Scientist: What surface does this antibody cover on its target, the Flavobacteriales mannosyl-glycoprotein endo-beta-N-acetylglucosamidase-like domain-containing protein?

Colleague: An acidic loop near the start of the chain, a second loop with exposed hydrophobic residues, and the adjoining helix, which carries both charges. All structures and binding effects here are computed estimates, untested by experiment.

Scientist: I'll number each chain sequentially, without an antibody numbering scheme.

The target is: MRVWILFLTILWVLPSYAGDTIKAAEDNQVPELTIANVKKVLKEEKILFPEIVLRQAITETGWFKCTNCSLSRNNIFGFYYKKKYLVFDNWVECVRYYKRWQGRHYVNGDYYAFLKKVGYATNPRYIEDLKAIKLDKK

The starting antibody Fv, our current lead, is: VH: EVQLVQSGAEVKKPGESLRISCKGSGYDFNSHSTTWVRQMPGKGLEWMGRIFLRVLFANYSPSFQGHVTISADKSISTAYLQWSSLKASDTAMYYCARTPPKYSSVLAYWGQGTLVTVSS VL: DIQMTQSPSSLSASVGDRVTITCRASQSIDNYLNWYQQKPGKAPKLLIYAANKLLSGVPSRFSGSGSGTDFTLTISSLQPEDFATYYCQQHVVGEPGTFGQGTKVEIK

Predicted complex (target, then binder):
């Protein structure tokens, strides 16, 4: 069986070009978890009803500050599957998972009604709690 | 510069244990997942599993669940793939790979591979 | 598990040819489809992610298309350095990743 050591190849082939490509990928860093950045990512990922979905993230994370929640898993929407909260590399990937979930389950109509119908949370006041969140106009 | 450097080739007998390693450098190792991929001789790529370094939690392909253990040592930026009892069918090239910062489903950075040969 | 089926398993082509490789998923994977190139004795190299997004530094002769279950990698004008094996991979977030069987592109 042949053994190849490939790590030296990237150092010797067009290093300026290869280095620029890798650097550009790394410069696309995960933004800090803030209201402003979540709004921006929801728009970039084309999430439907981003103002409501932002409220879901705020509710699930206690304004991004909870210590006994799924934040350590980068799970800003509280996704739960097979008796475990899902784990993501970063919160932007959690937004992308939400996009897939939304696309598979949402058809049309009022989004709050949709969230209630699918039973997104066991809290009977979930929809009222979402609506009560005060967001700055900016 | 992002690099993943794997441990050297191994020649083993069936029933022996083995742990191979993947050391990451040039990035915040603990903020990324590390994925293991198998390639049997003359065959395609197989996703084995990955470890989320932030919480040291590993997911496995059903084909590999219970057959290998994926772990890491965060203090030395190293992920591990381990067998408690090797089989001849474990003969393969093993790659570790890492995602770019924003795209956790994409294997943008690859180690050089570790050849494991298991023969009687 | 989501299965990925590539076709063809191999093909022969000449420099300058247009090459098309297809990948089919057993269920919808939206646009969570990546393409990799692997040369003998080398680690795979990412070309395309999210079905159609070309990684910076990859030549523009490579393109990807498709969504849902059917995906295509196209090389518009094959170059000598493009003779390799190509793999698709689905990696829906929260799922185990799955590779296609590979398509070997050989010189005619």
């Amino acid at each position: 069986m042949r053994v190849w050591i490939l790590f030296l190849t990237i150092l010797w082939v067009l290093p300026s070009y290869a280095g620029d490509t890798i650097k550009a990928a790394e410069d696309n860093q995960v933004p800090e978890l803030t209201i402003a950045n979540v709004k921006k990512v929801l728009k970039e990922e084309k999430i439907l009803f981003p103002e409501i979905v932002l409220r879901q993230a705020i509710t699930e994370t206690g304004w991004f500050k909870c210590t006994n929640c799924s934040l350590s898993r980068n799970n800003i929407f509280g996704f739960y599957y097979k008796k475990k909260y899902l784990v993501f590399d970063n919160w932007v990937e959690c937004v992308r998972y939400y996009k897939r979930w939304q696309g598979r389950h949402y058809v049309n109509g009022d989004y709050y009604a949709f969230l209630k119908k699918v039973g997104y949370a066991t809290n009977p006041r979930y929809i009222e709690d979402l609506k009560a969140i005060k967001l700055d106009k900016k | 510069e992002v690099q993943l450097v794997q441990s050297g080739a191994e020649v083993k007998k069936p029933g022996e244990s083995l742990r191979i390693s993947c050391k990451g450098s040039g990035y915040d190792f603990n903020s990324h997942s590390t994925t293991w991929v198998r390639q049997m001789p003359g065959k395609g790529l197989e996703w084995m599993g990955r470890i989320f370094l932030r919480v040291l939690f590993a997911n496995y392909s059903p084909s590999f669940q219970g057959h290998v253990t994926i772990s890491a040592d965060k203090s030395i930026s190293t992920a591990y793939l381990q067998w408690s009892s090797l089989k001849a069918s474990d003969t393969a090239m093993y790659y570790c790979a890492r995602t770019p910062p924003k795209y956790s489903s994409v294997l943008a950075y690859w180690g050089q591979g570790t050849l494991v040969t298991v023969s009687s | 598990d989501i299965q990925m089926t590539q076709s063809p398993s191999s093909l022969s082509a000449s420099v300058g040819d247009r090459v098309t490789i297809t990948c089919r998923a057993s269920q919808s994977i939206d646009n969570y489809l990546n393409w990799y190139q692997q040369k003998p004795g080398k680690a795979p190299k990412l070309l395309i992610y999210a079905a159609n997004k070309l990684l910076s530094g990859v030549p523009s002769r490579f393109s990807g298309s498709g969504s849902g279950t059917d995906f295509t990698l196209t090389i518009s004008s094959l170059q000598p350095e493009d003779f390799a094996t190509y793999y698709c991979q689905q990696h829906v977030v929260g799922e185990p990743g799955t590779f296609g069987q590979g398509t070997k592109v050989e010189i005619k």

Is heavy-chain Ser33Gly + Ser104Glu a predicted upgrade or downgrade for binding?

Colleague: A downgrade, with no reliable pose. In the current lead, Ser33 hydrogen-bonds to target Asp89 and Ser104 to target Glu93. Glycine removes one hydroxyl, and glutamate puts a negative charge beside two acids, so either could be responsible.

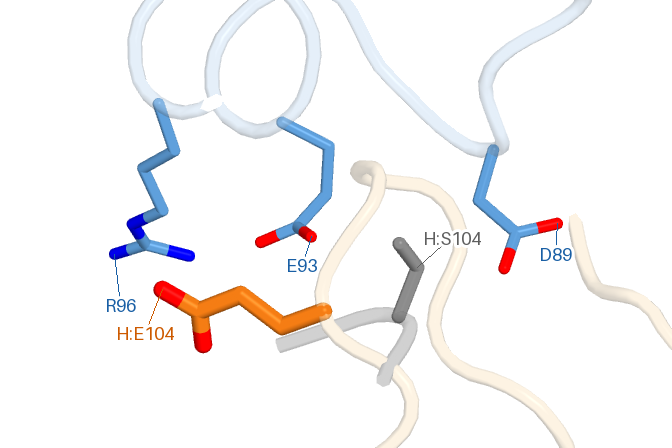
Heavy-chain Ser104Glu is overlaid on the earlier pose near target Asp89, Glu93 and Arg96, with the old side chain gray, the new one orange and target residues blue. Dashes in these pictures mark polar contacts in a single prediction; the description keeps to bonds found in a majority of the models.

Scientist: Would it be expected to bind better or worse after heavy-chain Phe52Leu + Arg98Glu?

Colleague: Worse, apparently, and the placement becomes uncertain. Phe52 rests against target Val87, Phe88 and Asp89, while Arg98 forms a salt bridge with target Glu26. Reversing that charge could turn attraction into repulsion, though leucine may contribute too.

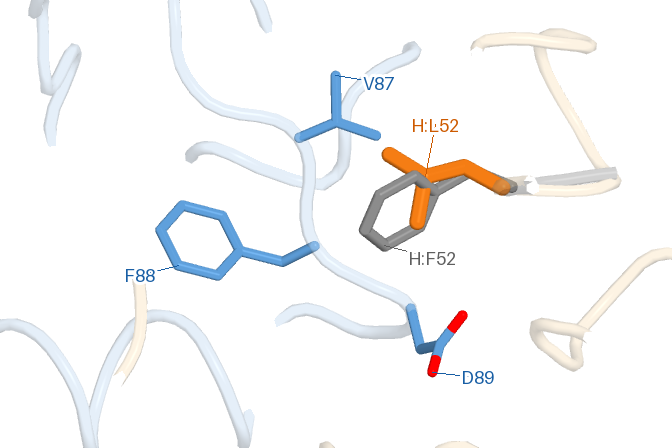
Heavy-chain Phe52Leu is overlaid on the earlier pose beside target Val87, Phe88 and Asp89.

Scientist: Do the predictions favour or disfavour complex formation with heavy-chain Ser33Asn + Arg54Tyr?

Colleague: They disfavour it, and give no dependable structure. Arg54 only grazes target Ser72 and Asn74. Asparagine can hydrogen-bond, but may be too long to reproduce serine's bonds to target Asp89.

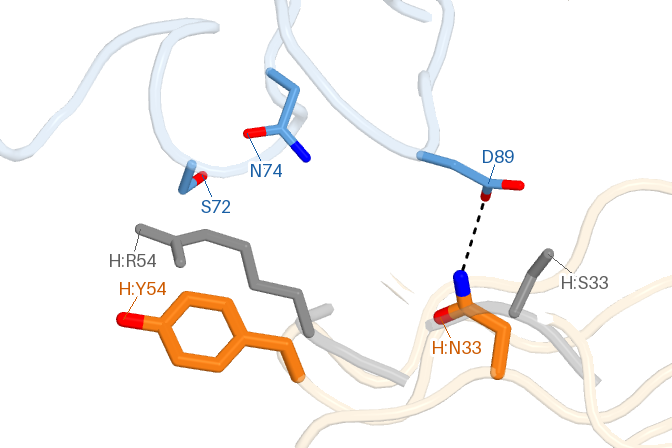
Heavy-chain Arg54Tyr and Ser33Asn appear with target Ser72, Asn74 and Asp89.

Scientist: Heavy-chain Phe52Tyr + Tyr103His: keep or toss, going by predicted binding?

Colleague: Toss; it worsens, and the pose is doubtful. Tyrosine adds a hydroxyl near target Val87 and Phe88, while histidine shrinks the ring lying against target Arg96. Either might disturb the packing.

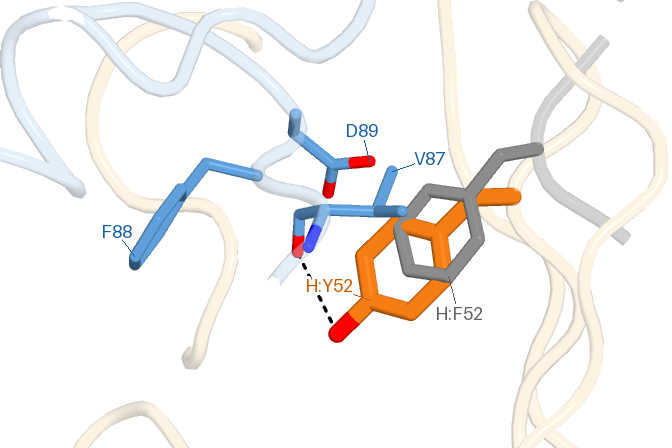
Heavy-chain Phe52Tyr sits beside target Val87, Phe88 and Asp89.

Scientist: Does heavy-chain Ser33Gln + Ser105Leu model as an upgrade or a downgrade?

Colleague: A downgrade, without a trustworthy pose. Ser105 only brushes target Glu93, and leucine offers that acid no polar partner. Glutamine may also be too large for Ser33's place beside target Asp89.

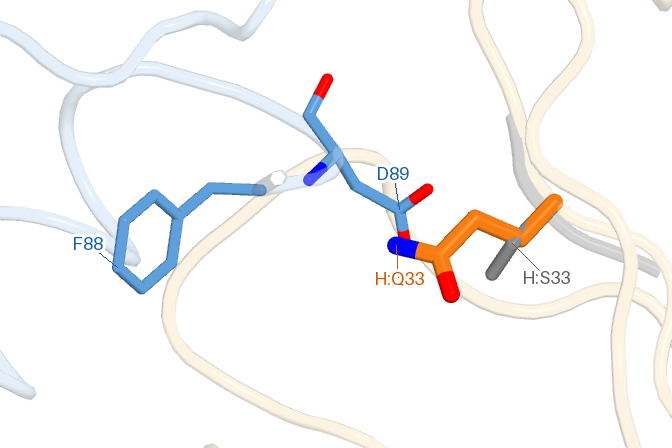
Heavy-chain Ser33Gln is overlaid on the earlier pose near target Phe88 and Asp89.

Scientist: Is predicted binding better or worse after light-chain Ser28Tyr + Gly94Phe?

Colleague: Worse, with the docking unresolved. Ser28 bonds to target Arg100 through its backbone, and Gly94 just reaches target Tyr97. Two new rings might crowd the interface or reshape their loops, but the contacts cannot say which matters.

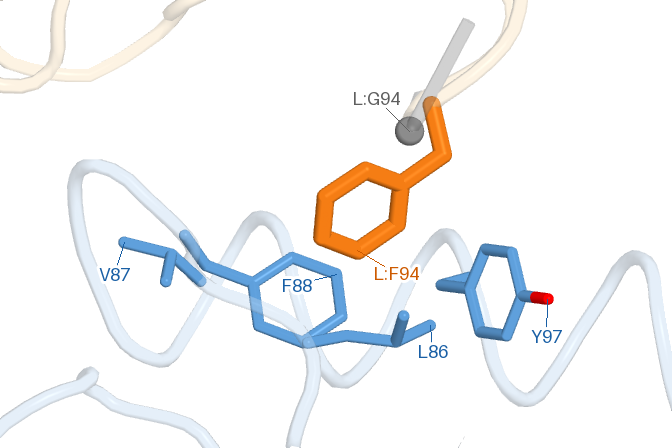
Light-chain Gly94Phe appears with target Leu86, Val87, Phe88 and Tyr97.

Scientist: Is the modelled complex favoured or disfavoured by heavy-chain Arg54Ile + light-chain Tyr32Pro?

Colleague: Neither, so the current lead stays. Ile54 skims target Ser72 and Asn74 as arginine does, and Pro32 loses tyrosine's hydrogen bond to the backbone of target Arg96. The pose shifts: light-chain Asp30 gains a salt bridge with target Arg104, and light-chain Leu55 meets target Ile22, perhaps offsetting the losses.

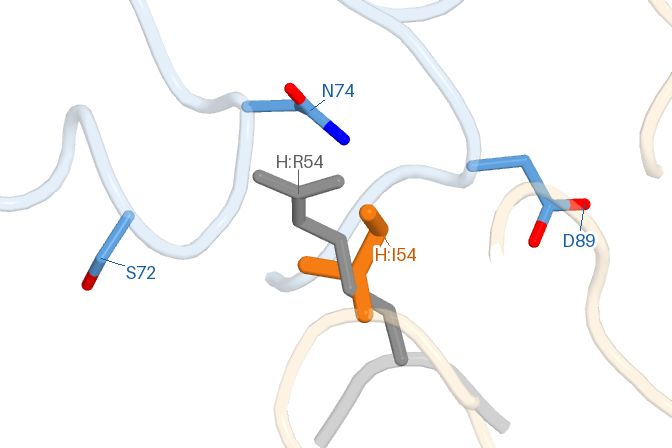
Heavy-chain Arg54Ile lies near target Ser72, Asn74 and Asp89.

Scientist: On predicted binding, do we keep or toss heavy-chain Ser33Ala + light-chain Ser28Arg?

Colleague: Toss; it weakens, and no clear pose emerges. Alanine lacks a hydroxyl for target Asp89, and the new arginine could repel target Arg100. Every Ser33 replacement so far fares worse, which suggests its small polar side chain matters, although each comes with another change.

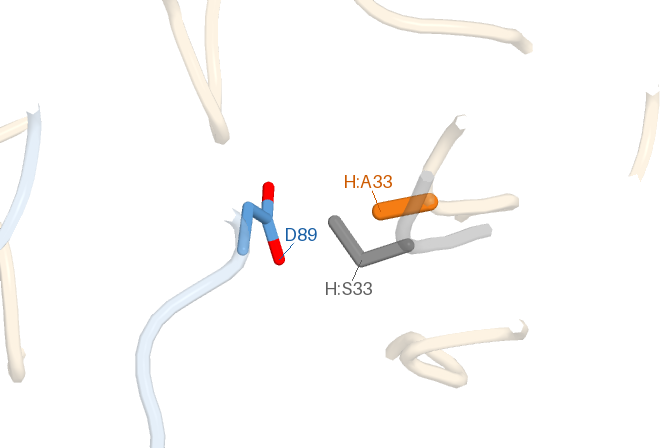
Heavy-chain Ser33Ala is drawn with target Asp89.

Scientist: Is heavy-chain Phe52Gly + Lys102Gly an expected upgrade or downgrade?

Colleague: A downgrade, with an unreliable pose. This mutant strips away both the ring against target Val87 and Phe88 and the lysine that hydrogen-bonds to target Asn28 and touches Val30. Glycines may also loosen both loops.

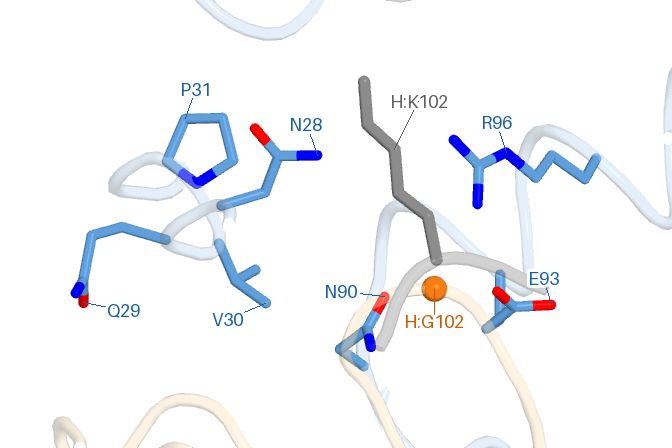
Heavy-chain Lys102Gly appears among target Asn28, Gln29, Val30, Pro31, Asn90, Glu93 and Arg96.

Scientist: Would heavy-chain Phe57Tyr + Tyr103Gly bind better or worse in the model?

Colleague: Worse, and its position is uncertain. Phe57 leans on target Lys84 and Val87, and tyrosine preserves that ring. Glycine removes the ring against target Arg96 entirely, making it the likelier cause.

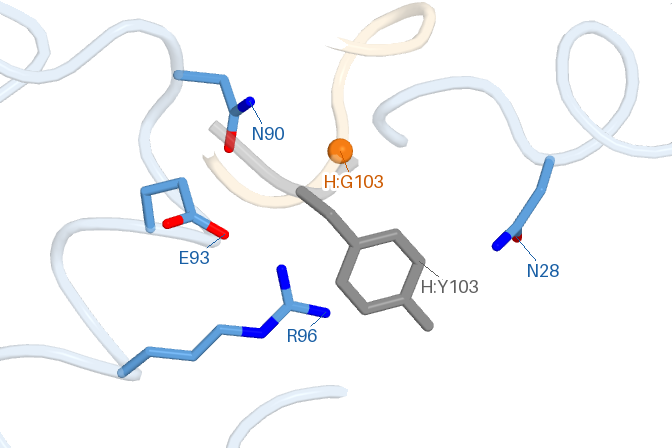
Heavy-chain Tyr103Gly is overlaid on the earlier pose near target Asn28, Asn90, Glu93 and Arg96.

Scientist: Is complex formation predicted to be favoured or disfavoured by heavy-chain Arg54Asn + Lys102Asp?

Colleague: Neither, and we keep the current lead. Asn54 makes only glancing contacts. Asp102 loses target Asn28 and Val30 but retains the backbone bond to Arg96. In a shifted pose, heavy-chain Tyr103 and Ser104 lose contacts, while new hydrogen bonds may compensate: heavy-chain Thr99 to target Asp89, and light-chain Glu95 to target Tyr81.

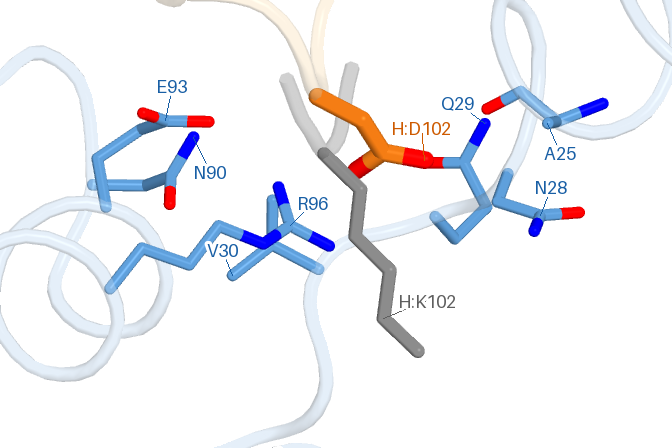
Heavy-chain Lys102Asp appears among target Ala25, Asn28, Gln29, Val30, Asn90, Glu93 and Arg96.

Scientist: Heavy-chain Ser31Tyr + Ser104Ala: keep or toss for expected binding?

Colleague: Toss; it declines, with no settled pose. Ser31 hardly reaches target Asp89, and tyrosine adds bulk there. Alanine removes Ser104's hydroxyl, a partner for target Glu93, which is a plausible cost.

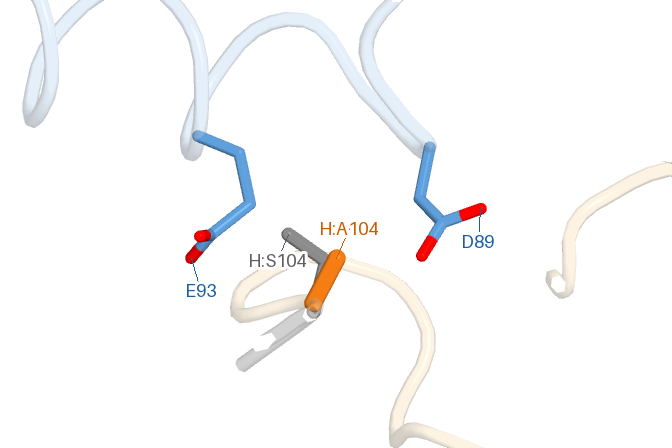
Heavy-chain Ser104Ala is overlaid on the earlier pose beside target Asp89 and Glu93.

Scientist: Is heavy-chain Pro100Arg + light-chain Gly94Leu a predicted upgrade or downgrade?

Colleague: A large upgrade, and it becomes the current lead. The proline has no stable contact, whereas arginine forms a salt bridge with target Asp27. Leucine turns glycine's faint touch into packing against target Leu86, Phe88 and Tyr97. The pose also shifts, bringing light-chain Lys53 onto target Ile22. Matching a charge and covering a hydrophobic patch could both help, so neither change gets sole credit.

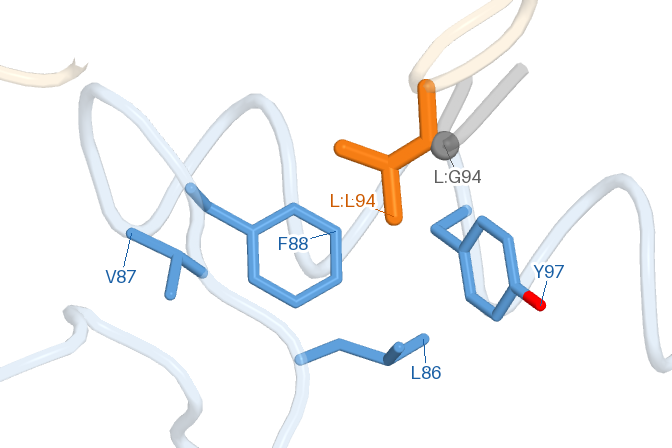
Light-chain Gly94Leu sits beside target Leu86, Val87, Phe88 and Tyr97.

Scientist: From there, would predicted binding be better or worse after heavy-chain Lys102Arg + light-chain Tyr32Glu?

Colleague: Better, and both carry forward. In place of lysine's contacts with target Val30 and Arg96, arginine lies along Asn28, Gln29 and Val30 and forms a salt bridge with Glu44. Tyr32 only grazes target Glu45 and Arg96, whereas glutamate pairs with Arg96, which also gains a hydrogen bond from light-chain His91. Complementary charges probably explain the gain.

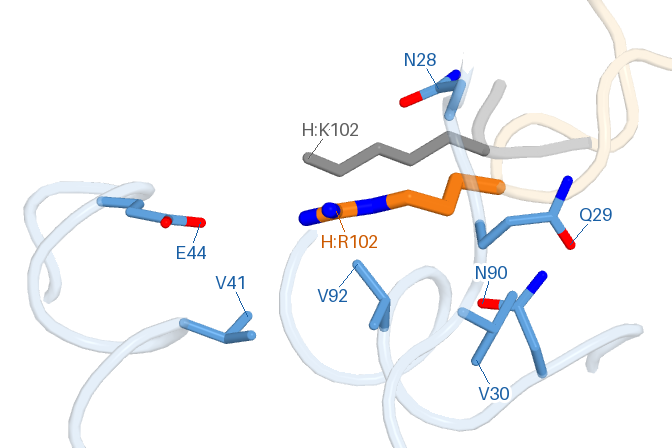
Heavy-chain Lys102Arg appears among target Asn28, Gln29, Val30, Val41, Glu44, Asn90 and Val92.

Scientist: Is the computed complex favoured or disfavoured by light-chain Val92Glu + Leu94Ile?

Colleague: Strongly disfavoured, so the current lead stands. Glu92 keeps valine's packing on target Arg100 and adds a salt bridge. But light-chain Glu32 switches from target Arg96 to Arg100, light-chain Gln27 and His91 lose their hydrogen bonds, and heavy-chain Arg102 comes close to the like charge of target Arg96. Ile94 keeps target Leu86 and Tyr97 but trades Phe88 for Tyr81. The disrupted network, isoleucine's different shape, or both may outweigh the new bridge.

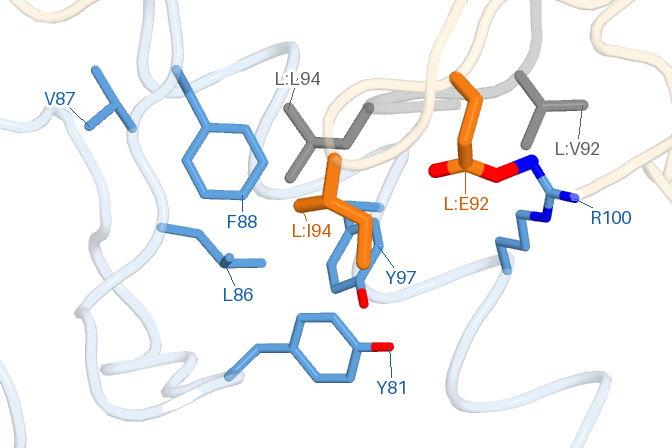
Light-chain Leu94Ile and Val92Glu appear with target Tyr81, Leu86, Val87, Phe88, Tyr97 and Arg100.

Scientist: Keep or toss heavy-chain Phe52Ile + Val55Leu, as far as predicted binding goes?

Colleague: Keep; it improves, giving a new current lead. Ile52 gives up target Val87 and Phe88, retaining only Asp89, and Leu55 loosens valine's contact with Val87. However, heavy-chain Arg50 gains a salt bridge with target Asp89, even as heavy-chain Ser33 loses its backbone bond there. Perhaps the smaller side chain lets Arg50 in. Size cannot be the whole explanation, since the leucine and glycine mutants at 52 fare worse, albeit with other partners and an earlier lead.

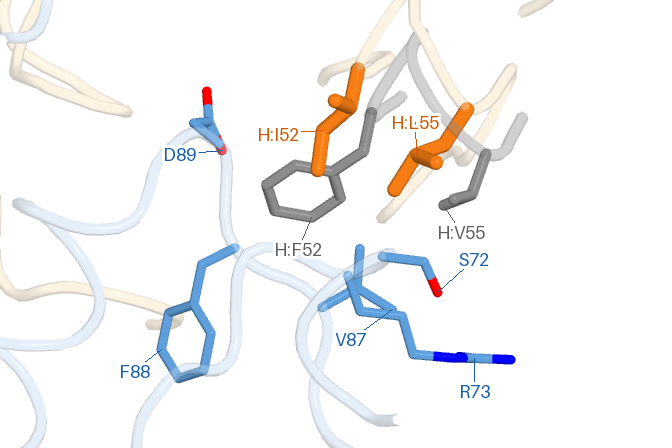
Heavy-chain Phe52Ile and Val55Leu appear with target Ser72, Arg73, Val87, Phe88 and Asp89.

Scientist: Does heavy-chain Phe57Tyr + Thr99Asn model as an upgrade or a downgrade?

Colleague: Neither; a sideways move that we leave behind. Either ring at 57 rests on target Val87, and neither residue at 99 holds a lasting contact. That supports suspecting Tyr103Gly in the earlier Phe57Tyr mutant, although the background differs.

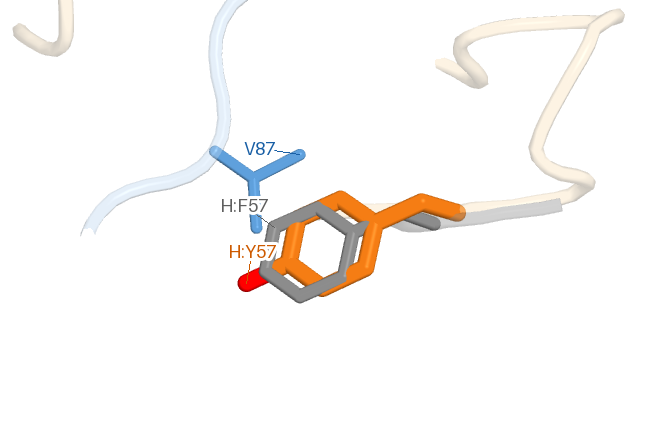
Heavy-chain Phe57Tyr lies beside target Val87.

Scientist: Which design comes out best overall?

Colleague: The one with heavy-chain Phe52Ile + Val55Leu + Pro100Arg + Lys102Arg and light-chain Tyr32Glu + Gly94Leu. It is predicted to bind far better than the starting antibody, with a confidently modelled interface.

Its sequence is: VH: EVQLVQSGAEVKKPGESLRISCKGSGYDFNSHSTTWVRQMPGKGLEWMGRIILRLLFANYSPSFQGHVTISADKSISTAYLQWSSLKASDTAMYYCARTRPRYSSVLAYWGQGTLVTVSS VL: DIQMTQSPSSLSASVGDRVTITCRASQSIDNELNWYQQKPGKAPKLLIYAANKLLSGVPSRFSGSGSGTDFTLTISSLQPEDFATYYCQQHVVLEPGTFGQGTKVEIK

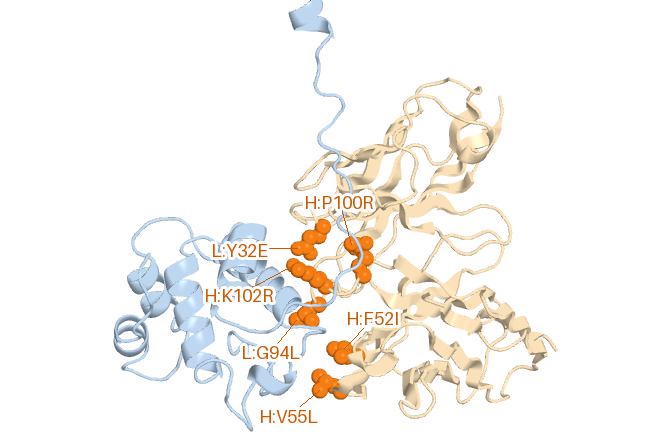
The whole final complex shows the target in pale blue and the binder in pale orange, with side chains that differ from the start as orange spheres.

Scientist: So what does this target want from a binder?

Colleague: The predictions favour positive side chains facing its acids. In the final model, heavy-chain Arg50, Arg98 and Arg102 pair with target Asp89, Asp27 and Glu44 respectively, while heavy-chain Arg100 now bonds to the backbone of target Ala25. Small hydroxyl side chains suit heavy-chain 33 and 104, facing target Asp89 and Glu93.

They also favour hydrophobic cover: light-chain Val93 and Leu94 over target Phe88 and Tyr97, heavy-chain Ile52 against target Asp89, and aromatic rings at heavy-chain 57 and 103 against target Val87 and Arg96. Light-chain residues 52 to 54 hold the target around Ile22, partly through backbone bonds. Acids suit the basic part of the helix in places: light-chain Asp30 pairs with target Lys99, though light-chain Glu32's bridge to target Arg96 is not evident in the final model.

Every change comes paired, so individual preferences remain inferences. Still, the predictions argue against replacing those two serines, reversing heavy-chain Arg98, removing the ring of heavy-chain Tyr103, or adding a salt bridge at the expense of the surrounding bonds and packing.